# Swapping residues in a nanobody against eukaryotic translation initiation factor 1

The target, eukaryotic translation initiation factor 1: MSAIQNLHSFDPFADASKGDDLLPAGTEDYIHIRIQQRNGRKTLTTVQGIADDYDKKKLVKAFKKKFACNGTVIEHPEYGEVIQLQGDQRKNICQFLVEIGLAKDDQLKVHGF

The starting nanobody, numbered sequentially along its chain: QVQLVESGGGLVQAGGSLRLSCAASGRTFDLTQMGWFRQAQGKEREFVATIYMFRPGTYYTNSVKGRFTISRDDATNTVYLQMNSLKPEDTAIYYCAAREKLGPSLRMPEGEVDYWGQGTQVTVSS

Co-folded model of the target and the binder:
């Protein structure tokens, strides 16, 4: 069990079920995708709310390769780990998260222009 | 696309050990889950083990729990199956499998596998 297994978003009963166990759904938690513009600076896209049991550093590596952009994981005092990508990646992030099954369309909140 | 190449199969006495390797190449950053299936002669291919690529987690079919361990090396895009305490009923062709999209099941359903390897023979003698 990982260090994050004590979080409510990971149901240990799914691991103990007999037969083909189902992953718990985190349908009440939203993933927030925001754009940030600064005077004279390039646009940044932030992704907040991906469950703690996901490897966000590995996700950033995948985003950088697939979107041909820079990116990093930052620690926010209130929101915890937040993914930050160069450019306006809102559409690309939504498509990728749905394609890999990390989120459904109705779990994504896209903010900004 | 993705190509999967297995290695490490062979002949081993009961009680022995083998380690299978599956090297993935191509657009591996799209893979969310990898795993192993096996097919004994005259039987349907069955799920053995799986590992998640973006979160921690492994899942095993009941007959191999405690004996087999799946692991991954992200630097080489390789997944391993360490098989200990082998039994004659473990004799099969072992296939590496990978998928791009996660589903609700902890195991990897055969019908949702996007990429298969060619298979490697494991034979366990009495």
């Amino acid at each position: 069990m990982s260090a994050i297994q004590n979080l409510h978003s990971f149901d240990p009963f799914a691991d103990a079920s007999k037969g083909d166990d189902l992953l718990p759904a985190g349908t009440e938690d939203y993933i927030h995708i925001r754009i940030q513009q600064r005077n004279g600076r390039k646009t940044l896209t932030t992704v907040q709310g991906i469950a703690d049991d996901y490897d966000k550093k590995k996700l950033v590596k995948a985003f950088k390769k697939k979107f041909a952009c820079n990116g990093t994981v930052i620690e926010h005092p209130e929101y915890g780990e937040v993914i930050q990508l160069q450019g306006d990646q809102r559409k690309n992030i939504c498509q990728f998260l749905v394609e890999i099954g990390l989120a459904k369309d109705d779990q994504l909140k896209v903010h900004g222009f | 696309q993705v190509q999967l190449v297995e290695s490490g199969g062979g002949l081993v006495q009961a009680g022995g050990s083998l380690r299978l390797s599956c090297a993935a190449s191509g657009r591996t950053f799209d893979l969310t889950q990898m795993g192993w299936f096996r097919q004994a002669q005259g039987k349907e291919r069955e799920f053995v083990a799986t590992i998640y690529m973006f979160r921690p987690g492994t899942y095993y079919t009941n007959s191999v729990k405690g004996r087999f361990t799946i692991s991954r090396d992200d630097a080489t895009n390789t997944v391993y199956l360490q098989m200990n305490s082998l039994k004659p009923e473990d004799t099969a062709i072992y296939y590496c499998a990978a998928r791009e999209k996660l589903g609700p099941s902890l195991r990897m359903p055969e019908g949702e596998v996007d990429y298969w390897g060619q298979g490697t023979q494991v034979t366990v003698s009495s």

Every structure and binding outcome here was predicted, and none was measured.

## Round 1: G103Y and S105T

In the binder's CDR3 loop, Gly103 grazed target Leu23 and Ser105 grazed target Asp21. With G103Y and S105T installed, the nanobody was predicted to be an inferior binder, so the starting design remained the baseline. The variant could not be placed reliably. A tyrosine ring may have crowded or stiffened the loop, though threonine's share was unknown.

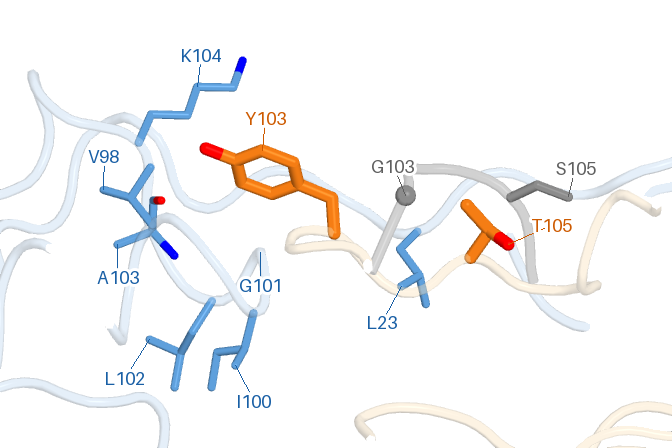
G103Y and S105T overlaid on the baseline pose, with old side chains gray, new ones orange and target residues, including Leu23 and Ile100, blue. Here and below, any dashes link polar atoms that lie close in one sampled model; only those that persist from model to model count as bonds in the text.

## Round 2: T32N and L102R

Binder Thr32, in CDR1, rested against target Ile100, whose backbone hydrogen-bonded to that of binder Leu102 in CDR3. Predicted affinity was far lower than the baseline's, and both swaps were dropped. No dependable pose emerged, but a polar amide and a charged arginine plausibly made poor neighbors for a hydrophobic isoleucine.

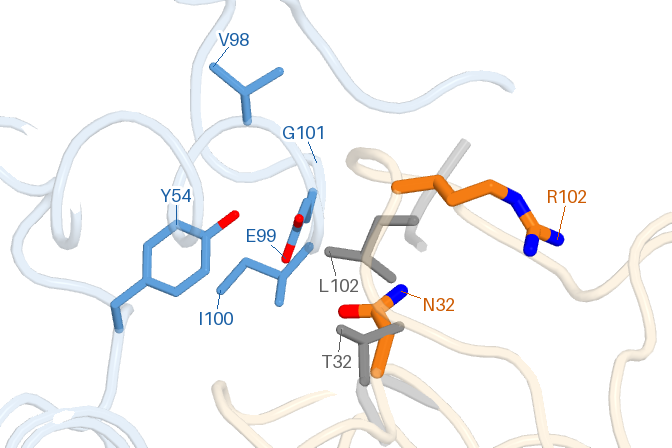
T32N and L102R overlaid on the baseline pose near target Tyr54, Glu99 and Ile100.

## Round 3: R55D and Y59A

In CDR2, binder Arg55 lay against target Asp53 and Tyr54, forming a salt bridge with the first and a hydrogen bond with the second. Binder Tyr59 brushed target Asp21. The swaps were predicted to destabilize the complex severely and were discarded. The new contacts were uncertain, but aspartate would have put a negative charge beside target Asp53, probably turning attraction into repulsion.

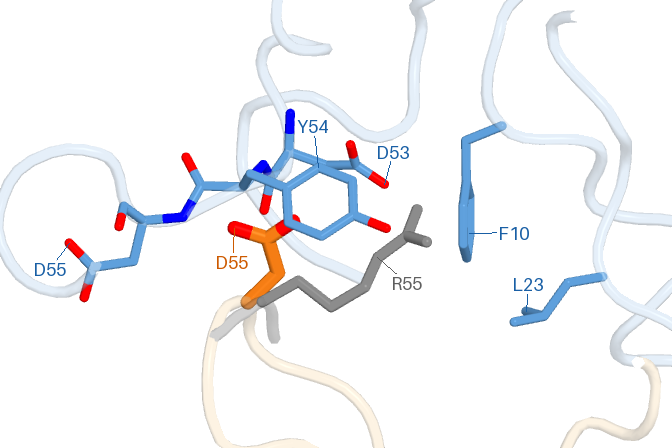
R55D overlaid on the baseline pose near target Asp53, Tyr54 and Asp55.

## Round 4: R55I and L102D

This round replaced binder Arg55, the partner of target Asp53, and binder Leu102, the backbone partner of target Ile100. The swaps rendered the nanobody far less potent in predicted binding, and the baseline stood. No trustworthy pose was found. Isoleucine could not supply a salt bridge, and aspartate may have suited the hydrophobic surroundings poorly; either could explain the loss.

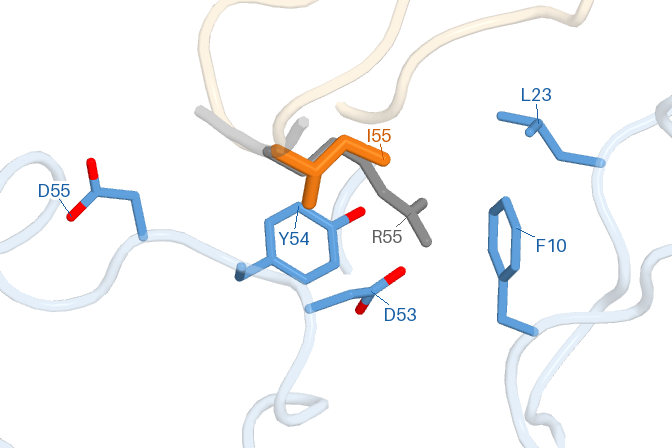
R55I overlaid on the baseline pose near target Asp53 and Tyr54.

## Round 5: D30N and S105N

Binder Asp30, in CDR1, formed a salt bridge with target Lys66, while binder Ser105 skimmed target Asp21. Against the baseline, the variant roughly tied on predicted affinity and was not adopted. Asn30 hydrogen-bonded to target Glu99, and Asn105 just reached target Asp20. One polar interaction seemed to stand in for another, suggesting that this salt bridge was replaceable.

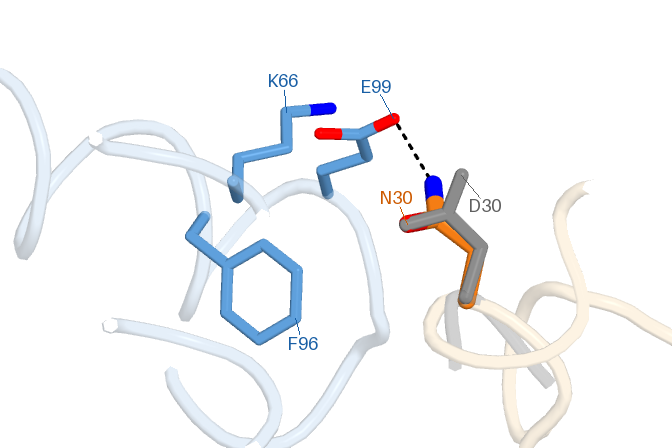
D30N with target Lys66, Phe96 and Glu99.

## Round 6: F29G and Y52P

Binder Phe29, in CDR1, lay across Ala62, Lys65 and Lys66 of a target helix, and CDR2's Tyr52 grazed target Leu23. With both swaps installed, the nanobody was expected to be a poorer binder, and neither was kept. Its placement was unresolved. Glycine removed a ring that had covered the helix, and proline may have distorted CDR2, so both were plausible causes.

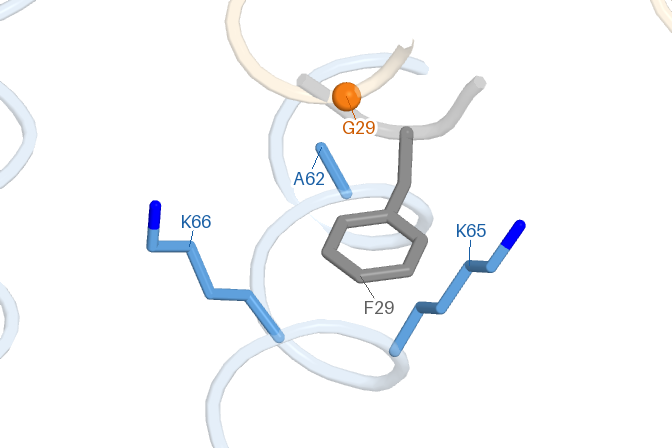
F29G with target Ala62, Lys65 and Lys66.

## Round 7: E100M and L102H

In CDR3, binder Glu100 lightly touched target Glu99 and Ile100, while binder Leu102 bonded to the latter's backbone. Computed affinity was lower than that of the baseline, which stayed. There was no reliable pose to inspect. Histidine could in principle make the same backbone bond, but its polar ring may have fitted less well than leucine; methionine's effect could not be separated.

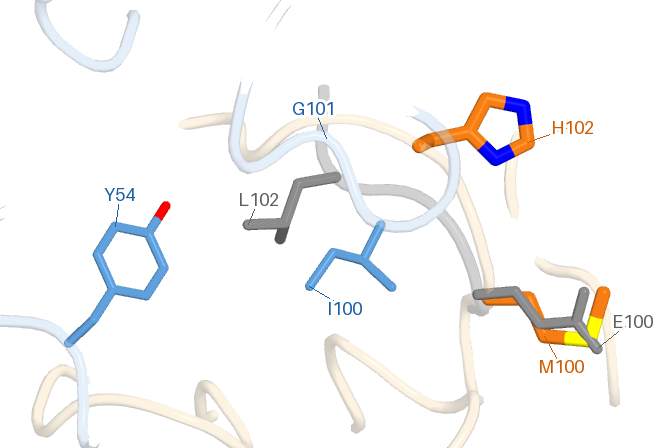
E100M and L102H overlaid on the baseline pose near target Tyr54, Ile100 and Gly101.

## Round 8: F54H and P104D

Binder Phe54, in CDR2, nestled among target Tyr54, Lys58, Leu59 and Ala62 and shared a backbone hydrogen bond with target Asp55. CDR3's Pro104 made a similar bond with target Leu23. The pair destabilized the modelled complex and was set aside. Although the new contacts were unclear, the smaller, more polar histidine may have filled the hydrophobic patch poorly, and losing proline may have loosened CDR3.

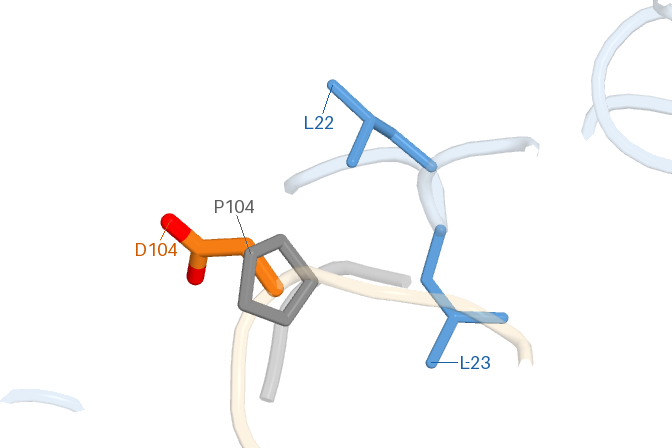
P104D overlaid on the baseline pose near target Leu22 and Leu23.

## Round 9: M53E and P56H

In CDR2, the backbone of binder Met53 hydrogen-bonded to target Lys58, and binder Pro56 brushed target Asp53. The swaps made the nanobody a less potent binder in the prediction, and neither was retained. No convincing pose was available to explain why. Adding a charge and removing a rigid proline might have reshaped the loop carrying binder Phe54 and Arg55.

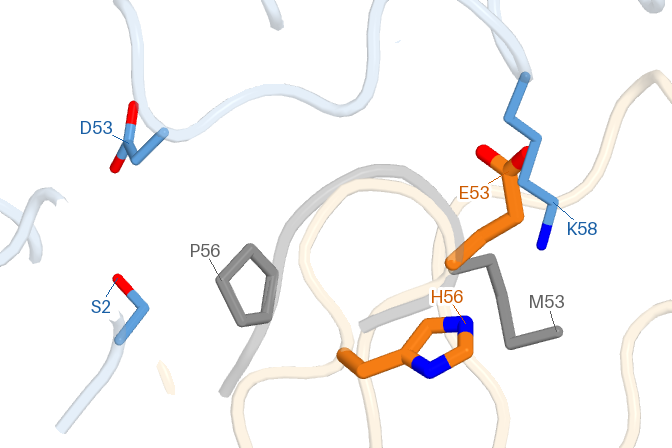
M53E and P56H overlaid on the baseline pose near target Asp53 and Lys58.

## Round 10: T32V and E100P

Binder Thr32 sat against target Ile100, and binder Glu100 skimmed target Glu99 and Ile100. Against the baseline, the variant won on predicted affinity, and both swaps were carried forward.

Val32 and Pro100 kept the same contacts as their predecessors. Valine resembles threonine with a methyl in place of the hydroxyl, which probably suited the isoleucine. Proline may have steadied CDR3 or relieved repulsion from target Glu99, although removing that charge had not been enough in round 7. Neither swap could be credited alone.

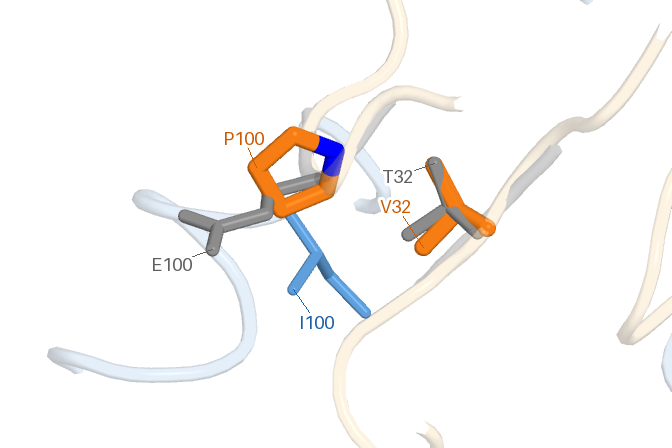
T32V and E100P with target Ile100.

## Round 11: Y52F and F54L

In the new baseline, binder Tyr52 had no lasting target contact. Binder Phe54 lay on target Lys58, Leu59 and Ala62 and kept its backbone bond to target Asp55. With Y52F and F54L installed, the nanobody was predicted to be an inferior binder, and the baseline held. The pose was uncertain. Leucine is hydrophobic too, so the ring's size and flatness may have mattered, though the lost tyrosine hydroxyl could also have contributed.

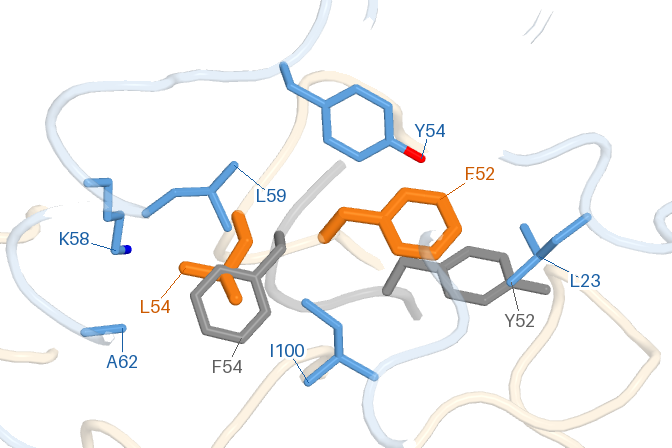
Y52F and F54L with target Leu23, Tyr54, Lys58, Leu59 and Ala62.

## Round 12: F54V and L106F

Binder Phe54 covered the target helix around Leu59, and CDR3's Leu106 leaned on target Asp21. Predicted affinity fell far below the baseline's, and the variant was dropped. It had no dependable placement. Valine was probably too short to replace the ring, consistent with the histidine and leucine variants, although extra bulk at binder position 106 may have added to the loss.

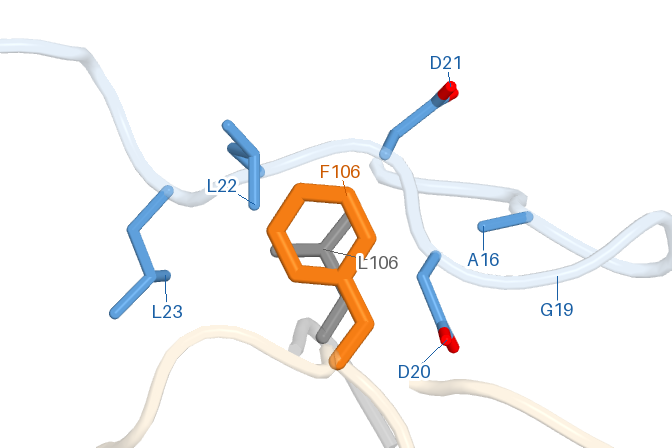
L106F overlaid on the baseline pose near target Asp20, Asp21 and Leu23.

## Round 13: K101L and P104Q

In CDR3, binder Lys101 rested on target Glu99 and Ile100, while binder Pro104 no longer had a consistent partner. The swaps were computed to destabilize the complex greatly and were rejected. New contacts could not be assigned. Leucine removed a positive charge beside an acidic helix end, a plausible cost, and glutamine may have made the loop too flexible.

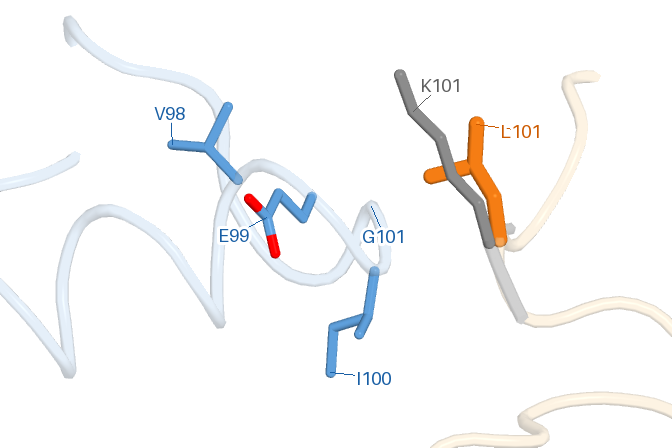
K101L overlaid on the baseline pose near target Val98, Glu99 and Ile100.

## Round 14: F29P and P104V

Binder Phe29 still covered target Ala62, Lys65 and Lys66, and binder Pro104 lacked a stable contact. The swaps left the nanobody far less potent in modelled binding, so the baseline was unchanged. No pose was credible. As in round 6, losing the ring probably cost packing, and adding a proline to one loop while removing one from another may have disturbed both.

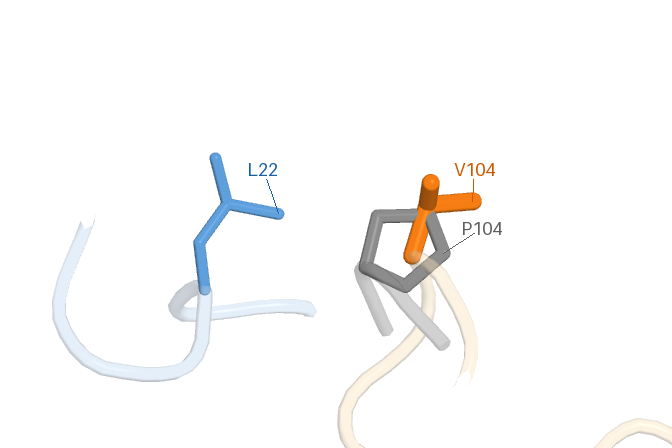
P104V overlaid on the baseline pose near target Leu22.

## Round 15: R27G and F29M

In CDR1, binder Arg27 sat near the similarly charged target Lys66, on the helix beneath binder Phe29. Against the baseline, the variant lost on predicted affinity and was not kept. The pose moved: neither Gly27 nor Met29 held a persistent contact, while binder Lys101 gained one with target Gly101. Any relief from repulsion seemed too small to offset the lost packing or a looser loop.

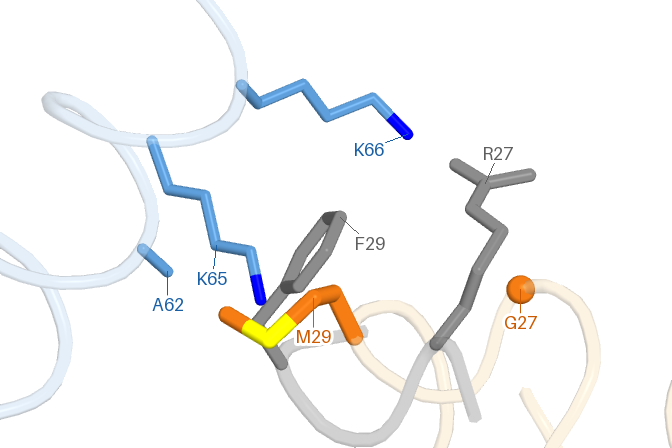
R27G and F29M with target Ala62, Lys65 and Lys66.

## Round 16: P100Q and K101R

Binder Pro100 grazed target Glu99 and Ile100, and binder Lys101 lay against both. The swaps stabilized the predicted complex, and this variant became the baseline.

Gln100 remained a glancing contact, while Arg101 settled on target Ile100 and Gly101. The binder shifted, so that its Phe54 met target Tyr54 and its Arg55 hydrogen-bonded to that tyrosine, while its Asp30 lost the salt bridge to target Lys66. Arginine's longer reach, with the charge preserved, may have encouraged this seating, but so might the release of proline's constraint.

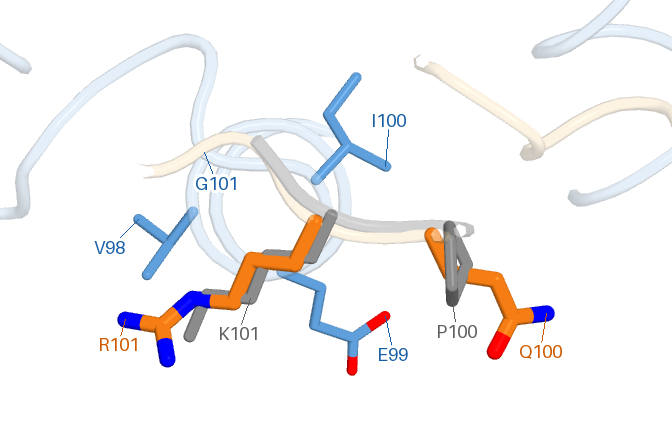
P100Q and K101R with target Val98, Glu99, Ile100 and Gly101.

## Round 17: L106R and G111S

Neither Leu106 nor Gly111, both in the binder's CDR3, consistently touched the target in this baseline. With both swaps installed, the nanobody was predicted to be a roughly equivalent binder, and the baseline stayed. Arg106 lay against target Asp21, while Ser111 found no regular partner. Arginine suited that acidic loop chemically, but a peripheral contact may have been worth little.

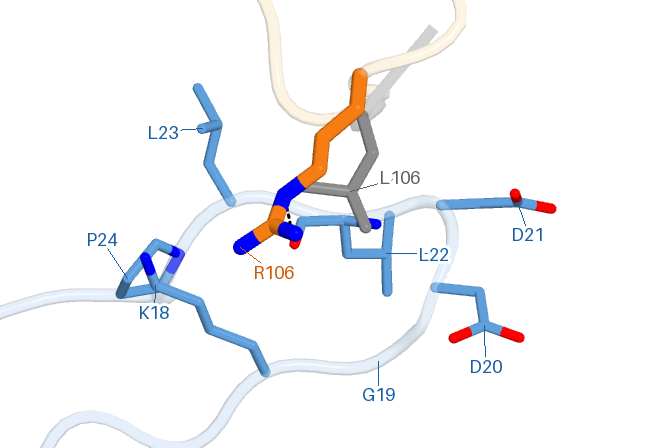
L106R near target Asp20, Asp21 and Leu23, with the baseline binder overlaid on the new pose.

## Round 18: Q100R and L106R

Binder Gln100 brushed target Glu99 and Ile100, and binder Leu106 had no settled contact. Predicted affinity was higher than the baseline's, and both swaps were adopted.

Arg100 only grazed the same residues, and Arg106 held no persistent contact, so direct interactions did not explain the gain. Longer-range attraction to acidic residues such as target Glu99 was one possibility. The tie in round 17 pointed toward Q100R, though G111S blurred that comparison.

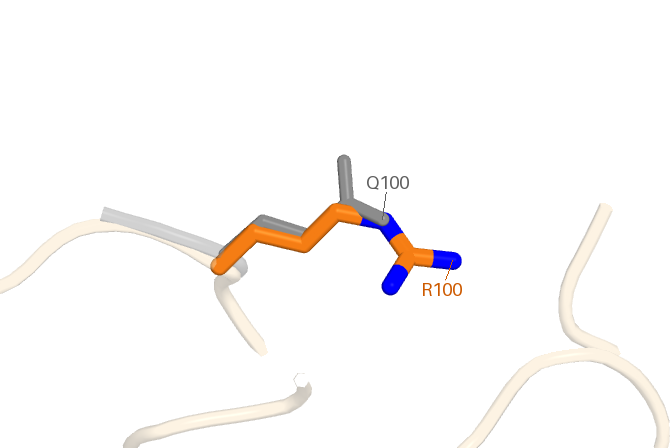
Q100R, with no target residue near enough to be drawn.

## Round 19: V32T and M53L

Binder Val32 rested on target Ile100, and the backbone of binder Met53 hydrogen-bonded to target Lys58. The swaps rendered the nanobody less potent in predicted binding and were discarded. Thr32 still lay against the isoleucine, but Leu53 only skimmed the lysine, without the hydrogen bond. Either that lost bond or the hydroxyl's return to a hydrophobic contact could have been responsible.

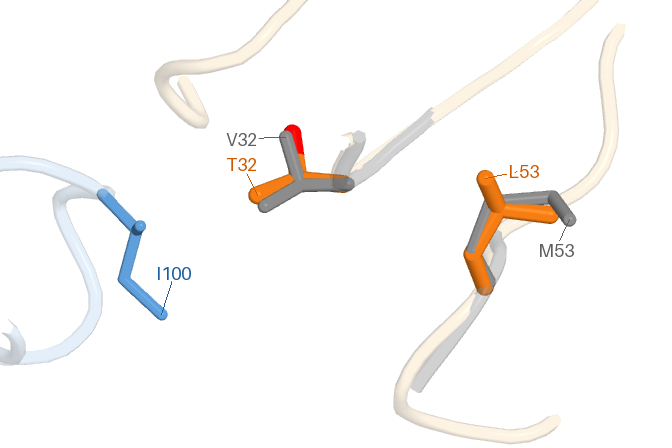
V32T and M53L with target Ile100, the baseline binder overlaid on the new pose.

## The final design: T32V, E100R, K101R and L106R

The best design came from round 18: QVQLVESGGGLVQAGGSLRLSCAASGRTFDLVQMGWFRQAQGKEREFVATIYMFRPGTYYTNSVKGRFTISRDDATNTVYLQMNSLKPEDTAIYYCAARRRLGPSRRMPEGEVDYWGQGTQVTVSS

It was predicted to bind far better than the starting nanobody, although its modelled interface was only moderately certain.

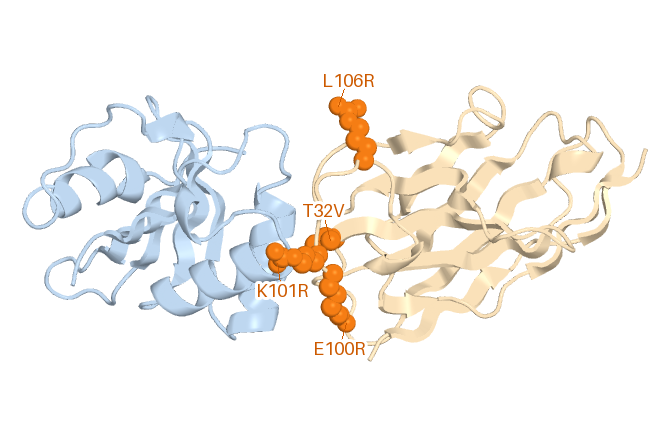
The whole final complex, with the target pale blue, the binder pale orange and side chains that differ from the start as orange spheres.

## What this target wanted from a binder

The predictions favored phenylalanine at binder positions 29 and 54, the first covering target Ala62, Lys65 and Lys66, the second lying among target Tyr54, Lys58, Leu59 and Ala62. Polar contacts flanked this packing: binder Arg55 paired with target Asp53, while target Lys58 met both the backbone of binder Met53 and the untested framework residue Asp74.

Around target Ile100, the favored design had a small hydrophobic valine at binder position 32, a backbone-bonding leucine at 102 and a long positive side chain at 101, where arginine finally hydrogen-bonded to the backbone of target Val98 and Glu99. Arginines at binder positions 100 and 106 were favored together despite little direct contact, whereas the salt bridge from binder Asp30 appeared dispensable.

The predictions disfavored variants that replaced either phenylalanine, removed the positive charge at binder position 55 or 101, put polar side chains at 32 or 102, or altered Met53 or Pro104. Because the swaps always came in pairs, each of these preferences remained an inference.